The target, a HigA-family addiction module antidote protein from Yersiniaceae: MSVQHPGEVIQAAVEASGLTLRQVGEKVGISHATLSRLINKKAQLTAEAAVKLGGFCNETPLALLSIQNRYDLAQIMGDDAQI

The starting binder, an antibody Fv: VH: EVQLVQSGAEVKKPGASVKVSCKASGYDSTSYFIYWVRQAPGQGLEWIGEIFEADGETNFNEKFKSRATLTVDTSTSTAYLELSSLRSEDTAVYYCARGFVLYYWGQGTLVTVSS VL: DIQMTQSPSSLSASVGDRVTITCKASQNVVNNLAWFQQKPGKAPKGLIRSASSLQSGVPSRFSGSGSGTDFTLTISSLQPEDFATYYCQQDDRTRNTFGQGTKVEIK

The two are predicted to dock like this:
Amino acid sequence: MSVQHPGEVIQAAVEASGLTLRQVGEKVGISHATLSRLINKKAQLTAEAAVKLGGFCNETPLALLSIQNRYDLAQIMGDDAQI
Amino acid sequence: EVQLVQSGAEVKKPGASVKVSCKASGYDSTSYFIYWVRQAPGQGLEWIGEIFEADGETNFNEKFKSRATLTVDTSTSTAYLELSSLRSEDTAVYYCARGFVLYYWGQGTLVTVSS
Amino acid sequence: DIQMTQSPSSLSASVGDRVTITCKASQNVVNNLAWFQQKPGKAPKGLIRSASSLQSGVPSRFSGSGSGTDFTLTISSLQPEDFATYYCQQDDRTRNTFGQGTKVEIK
Repeated sequence: MSVQHPGEVIQAAVEASGLTLRQVGEKVGISHATLSRLINKKAQLTAEAAVKLGGFCNETPLALLSIQNRYDLAQIMGDDAQI
Repeated sequence: EVQLVQSGAEVKKPGASVKVSCKASGYDSTSYFIYWVRQAPGQGLEWIGEIFEADGETNFNEKFKSRATLTVDTSTSTAYLELSSLRSEDTAVYYCARGFVLYYWGQGTLVTVSS
Repeated sequence: DIQMTQSPSSLSASVGDRVTITCKASQNVVNNLAWFQQKPGKAPKGLIRSASSLQSGVPSRFSGSGSGTDFTLTISSLQPEDFATYYCQQDDRTRNTFGQGTKVEIK
């Protein structure tokens, strides 16, 4: 699995939904500002956000957090083939 | 569809300031980053800085940090770049662009700095 | 700061050619690499984000690859509308840098 930021998964789900960031935020219980920062890779995914976004993204919370962990490790190690 | 419409061309003397506007329409933009990029004649793209519309948080290219001010007026969905202490090398087309959908660019604003 | 170096600076090609442009980052950027197209007198247009994700409405002849420091934009069969200047860009939390550009000219 190639390394990506969880914001890429969230962006794909938002685009597929046809909803605005405000509408998605109301649906999942996360501010649209936080969603925007995640999508722009300007914030890390927290466990709380992963729980709220899992169903919307068709992912388990753990799967979303694993994406964040792989991204963080890739920034340090420079190798996207791990795990 | 999102459109970014910028203010018109400006001619300024060295030492003056310029304020370029960037109005978003067709979409609520209060939760996105607005990027400012310039391009001198015959040159490449140069990032100036960015502002987060939701809270006004900014990041700047160090080159511009002392002279550039970014603001947003959420009531009009308009972002502003102000660049002070203008020099001839600041002659460029100035663009605004939208955050995670960086394919939405304004049409550009030519700023000419000449004596 | 991260420096982004594109190669070549310019190239001449014919309609139907396969064109490859490279972008090298001075530091690891993971997959935070975008490609833009700019035609004379026009604003840039986004082509690819996150190294390989094609933007909506961009023809499938465009593709991107790479990770870490070495990235490639490929045009599989050059069309008349593809003569333009191409830029790579990295954007992380606090750093945003464009490459110097690659001009693709008609042969």

The site was largely helical. The heavy chain faced target Arg22 and the stretch from His32 to Lys42, while the light chain reached Glu8, Lys41 and the region from Tyr71 to Gln75. Numbering is sequential along each chain, and residues without a chain label belong to the target. All structures and binding outcomes here were computed, not measured. Each variant was compared with the baseline, the best design up to that point.

Heavy-chain S31G+Y32F+F33I with light-chain R49L brought a predicted loss in binding. Heavy-chain Gly31 kept the backbone hydrogen bond to Ser36 but had no side chain to rest on His32, and heavy-chain Ile33 no longer reached Arg37. The neutral leucine at light-chain framework position 49 gave up arginine's hydrogen bond to Gln11 and salt bridge to Glu15.

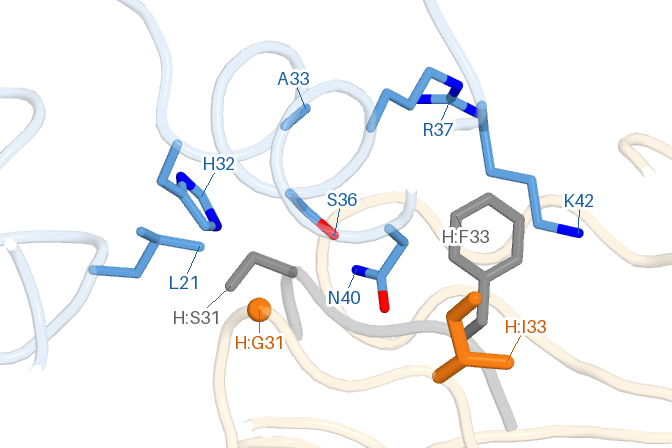
Heavy-chain F33I and S31G near target His32, Ser36 and Arg37, with old side chains gray, new ones orange and target residues blue. Here and below, any dashes link polar atoms that lie close in one sampled model; the text goes by what most predictions agree on, which may be fewer bonds.

The predicted affinity of heavy-chain S31Y+Y32F+F52M trailed the baseline by a wide margin. In the heavy chain, Tyr31 reached Arg22, Phe32 met Leu21, and Met52 covered the same residues as the ring it replaced. However, light-chain Asn32 lost its hydrogen bonds to Lys41 and Tyr71, and light-chain Arg49 its salt bridge, suggesting that the local changes disturbed the wider fit.

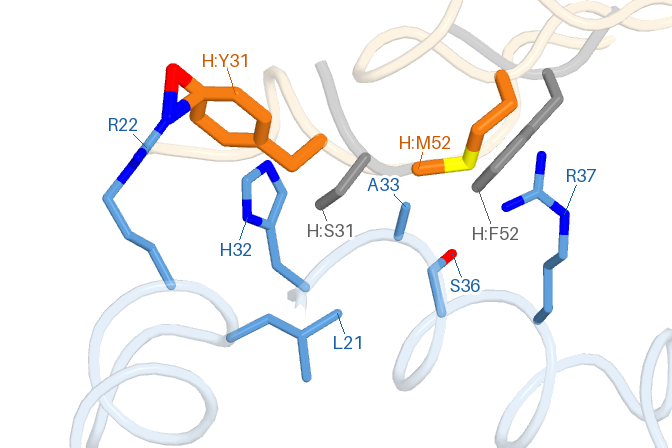
Heavy-chain S31Y and F52M beside target Arg22, His32, Ala33 and Arg37.

Heavy-chain F33Y with light-chain N32D rendered the binder less potent in the model. The tyrosine added a hydrogen bond to Arg37, and the aspartate turned a hydrogen bond with Lys41 into a salt bridge. Both looked chemically suitable, and the only evident cost was the salt bridge between light-chain Arg49 and Glu15, so the contacts explained the result poorly.

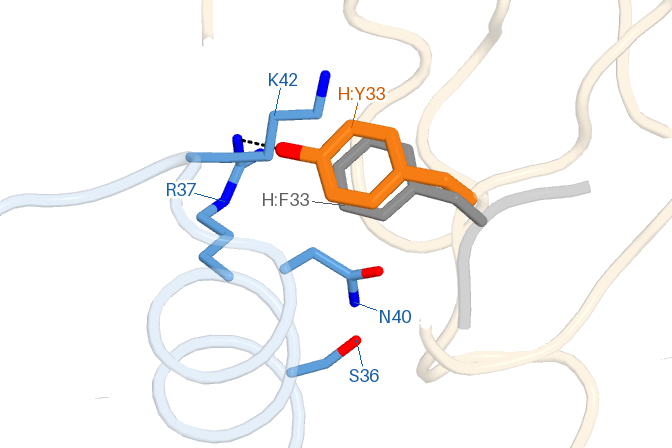
Heavy-chain F33Y among target Arg37, Asn40 and Lys42.

The heavy-chain Y27F+D28N+Y103F variant was predicted to bind far worse than the baseline. Neither aromatic position held a steady target contact before or after. Neutralizing heavy-chain Asp28 in CDR-H1 removed the salt bridge to Arg22, a plausible cause, although heavy-chain Phe100 also slipped off Gln11.

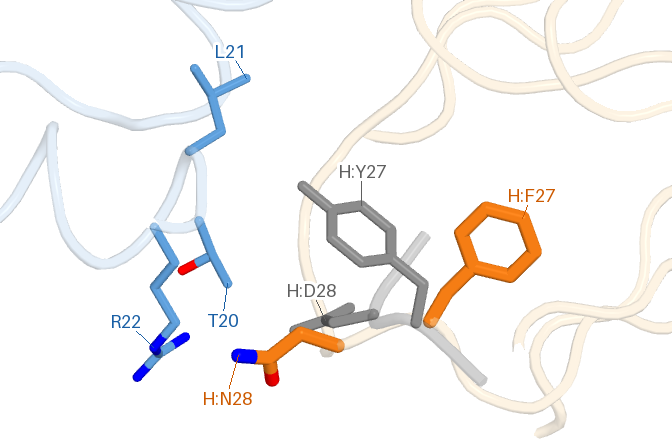
Heavy-chain D28N and Y27F near target Leu21 and Arg22.

Heavy-chain F52I with light-chain N31R+N32H severely compromised predicted affinity, and the complex could not be modelled reliably. The two CDR-L1 asparagines had formed hydrogen bonds with Val3, Glu8, Lys41 and Tyr71. Larger side chains, including a positive one beside Lys41, may have disrupted that network, while the isoleucine removed a ring from Ala33, Ser36 and Arg37.

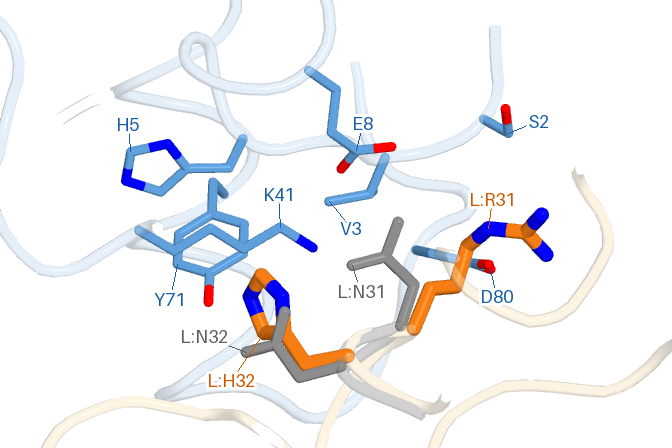
Light-chain N31R and N32H laid onto the baseline pose, near target Val3, Glu8, Lys41 and Tyr71.

The computed effect of heavy-chain Y32D+F52M+F100W with light-chain S50Y was strongly detrimental. Heavy-chain Trp100 kept the contacts with Gln11 and Ile39, but heavy-chain Met52 retained only Arg37. Light-chain Tyr50 traded serine's hydrogen bonds to Glu8 and Lys41 for packing and a bond to Gln11. Its bulk may also have cost the neighboring light-chain Asn32 and Arg49 their bonds to Tyr71 and Gln11.

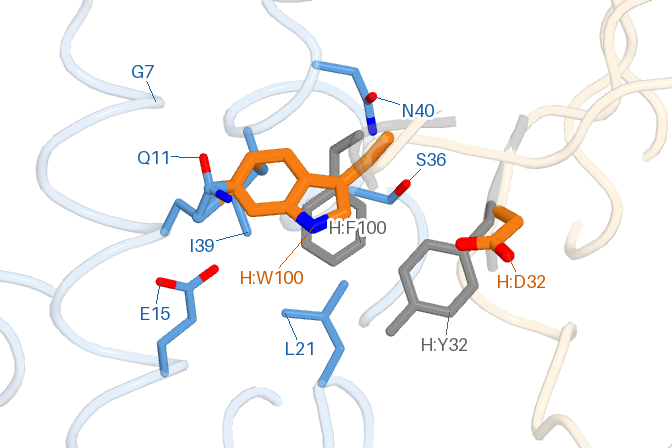
Heavy-chain F100W and Y32D with target Gln11, Ser36 and Ile39.

Heavy-chain S29D+Y35W+V101F yielded a predicted gain and became the baseline. In CDR-H3, valine had only grazed Gln11, whereas the longer phenylalanine lay against both Gln11 and the hydrophobic Ile39. Heavy-chain Asp29 gained a backbone hydrogen bond to Arg22, while heavy-chain Trp35 made no lasting contact. Either new interaction could have contributed.

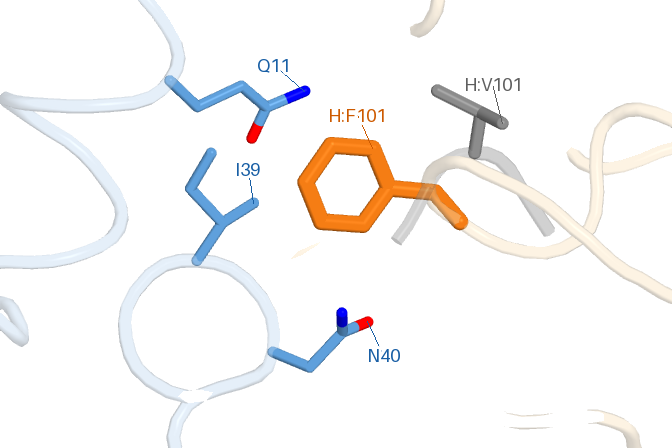
Heavy-chain V101F beside target Gln11, Ile39 and Asn40.

The modelled affinity conferred by heavy-chain S31E with light-chain S50H fell short of this baseline. The glutamate added a salt bridge to Arg22, and the histidine preserved the hydrogen bond to Lys41. The contacts offered no clear explanation, though both edits put larger residues where a serine already touched the target.

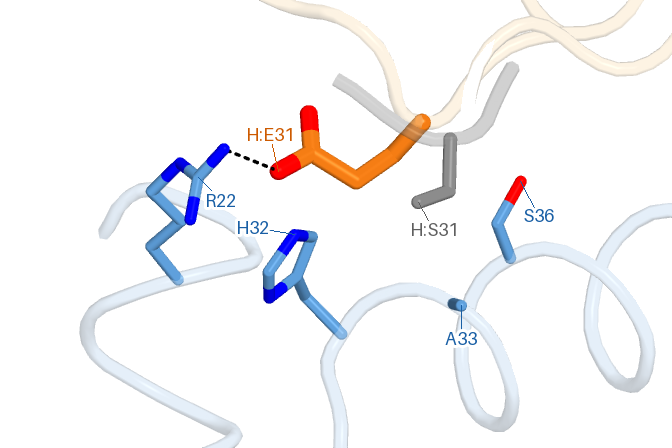
Heavy-chain S31E near target Arg22, His32 and Ser36.

Light-chain L33V+D92N made the binder more potent in the prediction, and both edits were carried forward. Light-chain position 33 had no steady target contact. In CDR-L3, the aspartate had by now drawn back to the margin of Lys42, and its amide replacement formed a hydrogen bond with Gln75. Heavy-chain Phe101 also spread onto Val14 and Glu15, hinting at a small shift in seating.

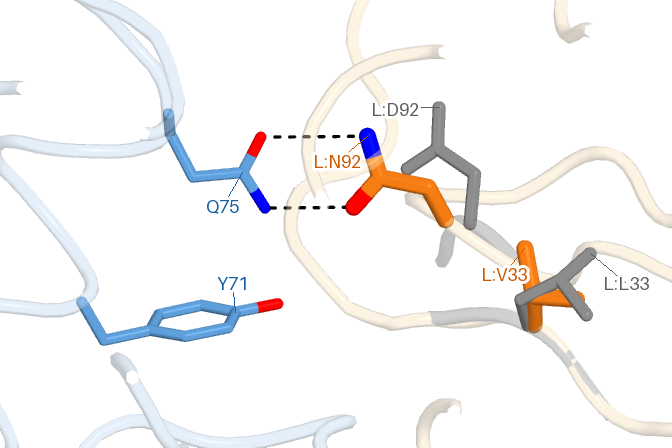
Light-chain D92N and L33V with target Tyr71 and Gln75.

The heavy-chain D29S+F101Q variant was judged about equivalent in predicted binding, and the baseline was retained. The serine abandoned Arg22, with which heavy-chain Asp29 had come to form a salt bridge, but heavy-chain Asp28 and Thr30 took over. The glutamine exchanged aromatic packing for a hydrogen bond to Glu15. Both regions apparently admitted more than one solution.

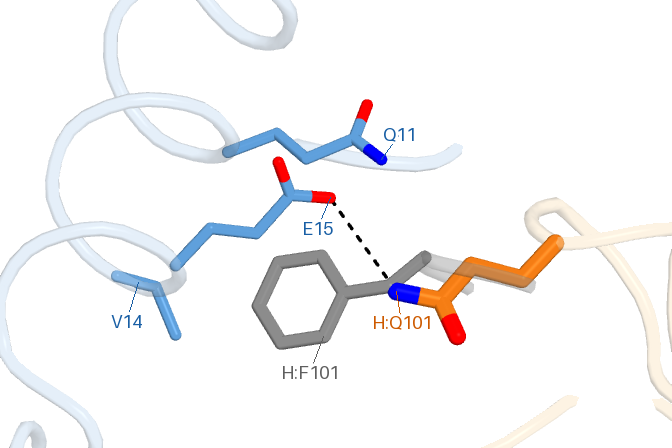
Heavy-chain F101Q facing target Gln11, Val14 and Glu15.

Heavy-chain F33D+E57A with light-chain N31K+S50W sharply reduced predicted affinity and left no trustworthy pose. The heavy-chain edits removed a ring from Asn40 and Lys42 and an acidic partner from Arg37. The light-chain edits placed positive charge and bulk where small polar residues had bonded to Lys41. Any of these might have been responsible.

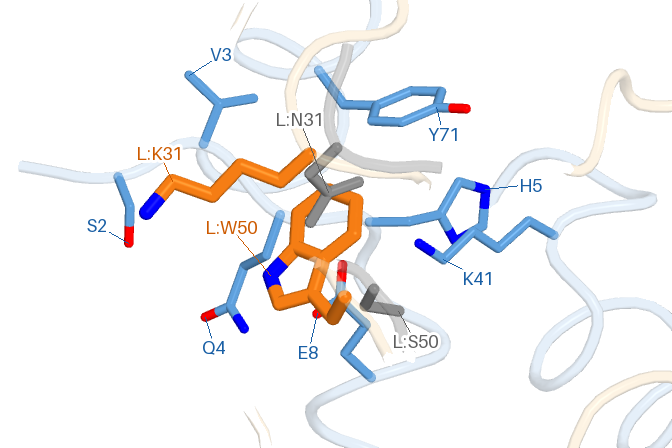
Light-chain S50W and N31K superimposed on the baseline pose, near target Val3, Glu8 and Lys41.

The predicted effect of heavy-chain T30V+Y103S with light-chain V30Y+N32D was very unfavorable. Heavy-chain Val30 lost threonine's contact with His32, and light-chain Asp32 again paired with Lys41. Light-chain Tyr30 bonded to the backbone of Ala74 and Gln75, but light-chain Asn28 lost its own bonds there, so the large ring may simply have displaced a neighbor.

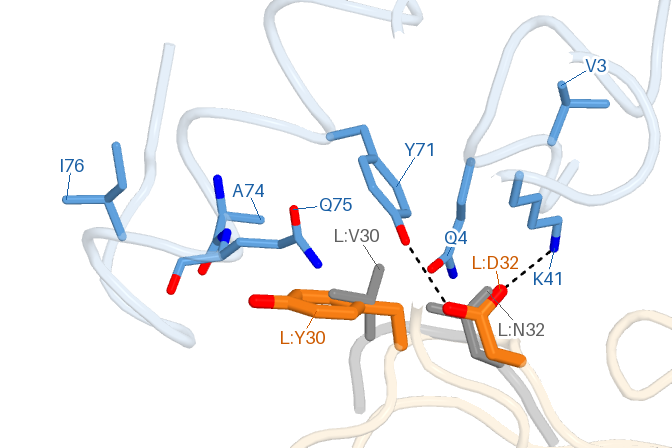
Light-chain V30Y and N32D near target Lys41, Tyr71, Ala74 and Gln75.

Heavy-chain F33Y+G99V+F100L with light-chain N32D produced a predicted gain and formed the new baseline. Heavy-chain Tyr33 extended its packing to Arg37, and light-chain Asp32 formed a salt bridge with Lys41 while staying bonded to Tyr71. Heavy-chain Leu100 kept Leu21 but exchanged Ile39 for Ser36, leaving Ile39 to heavy-chain Phe101; heavy-chain Val99 only brushed Asn40. Since F33Y+N32D had fared worse on the starting design, the benefit probably depended on the accompanying CDR-H3 edits or on those adopted earlier.

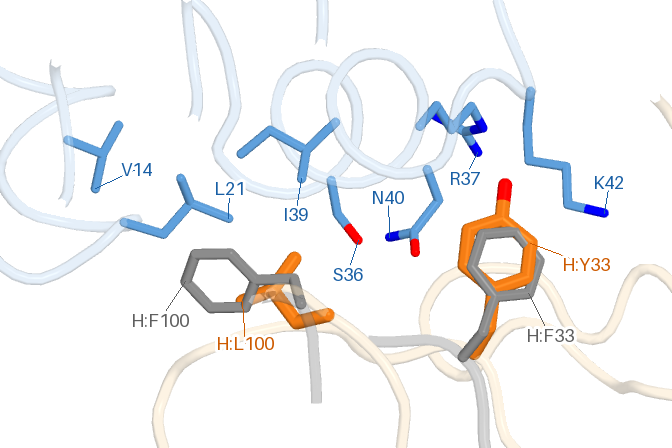
Heavy-chain F100L and F33Y among target Leu21, Ser36, Arg37, Ile39 and Lys42.

The expected affinity of heavy-chain S31N+E50D+D55E with light-chain D32R lay far below the baseline. The arginine replaced an acidic partner of Lys41 with a like charge, and the hydrogen bond from light-chain Asn31 to that lysine vanished too. Heavy-chain Glu55 still paired with Arg37, but the shorter heavy-chain Asp50 lost the salt bridge to Lys42. Both lysines were thus left without their salt bridges, a likely penalty.

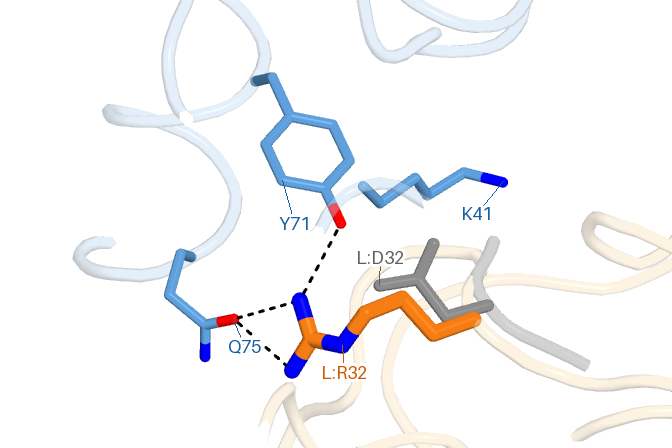
Light-chain D32R beside target Lys41, Tyr71 and Gln75.

Heavy-chain S31P+F52Y with light-chain S50K was expected to make the binder much less potent. The heavy-chain edits preserved their contacts, and the tyrosine added a hydrogen bond to the Ala33 backbone. Light-chain Lys50, however, lost serine's bond to Lys41 and set a positive charge against it, the most apparent liability of the three.

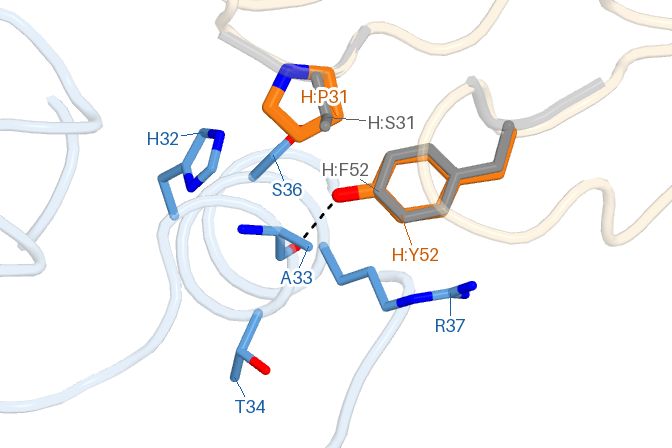
Heavy-chain F52Y and S31P near target His32, Ala33, Ser36 and Arg37.

The best design combined heavy-chain S29D+F33Y+Y35W+G99V+F100L+V101F with light-chain N32D+L33V+D92N. It was predicted to bind far better than the starting design, through a confidently modelled interface.

Its sequence: VH: EVQLVQSGAEVKKPGASVKVSCKASGYDDTSYYIWWVRQAPGQGLEWIGEIFEADGETNFNEKFKSRATLTVDTSTSTAYLELSSLRSEDTAVYYCARVLFLYYWGQGTLVTVSS VL: DIQMTQSPSSLSASVGDRVTITCKASQNVVNDVAWFQQKPGKAPKGLIRSASSLQSGVPSRFSGSGSGTDFTLTISSLQPEDFATYYCQQDNRTRNTFGQGTKVEIK

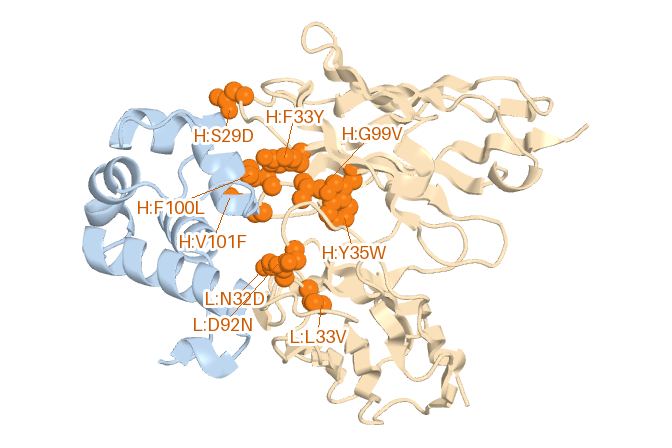
The final complex, with the target pale blue, the binder pale orange and side chains that differ from the start as orange spheres.

The predictions favored a binder that met the target's basic residues with acids: heavy-chain Asp28 or Asp29 for Arg22, heavy-chain Asp55 for Arg37, heavy-chain Glu50 for Lys42 and, in the right context, light-chain Asp32 for Lys41. Aromatic rings at heavy-chain positions 33 and 52 covered the surface from Ala33 to Lys42. Heavy-chain Leu100 lay against Leu21, and heavy-chain Phe101 against Gln11, Val14, Glu15 and Ile39, although glutamine appeared tolerable there. The light chain was best served by compact residues, with Asn31 and Ser50 at the target's Glu8 and Lys41, and Asn28, Val30 and Asn92 around its Gln75.

The predictions disfavored new positive charge near Lys41 and shortening of heavy-chain Glu50. Every variant that replaced heavy-chain Ser31, heavy-chain Phe52 or light-chain Ser50 also had weaker predicted binding, even when it gained contacts. Because edits always came in combination, these preferences remained inferences about the individual positions.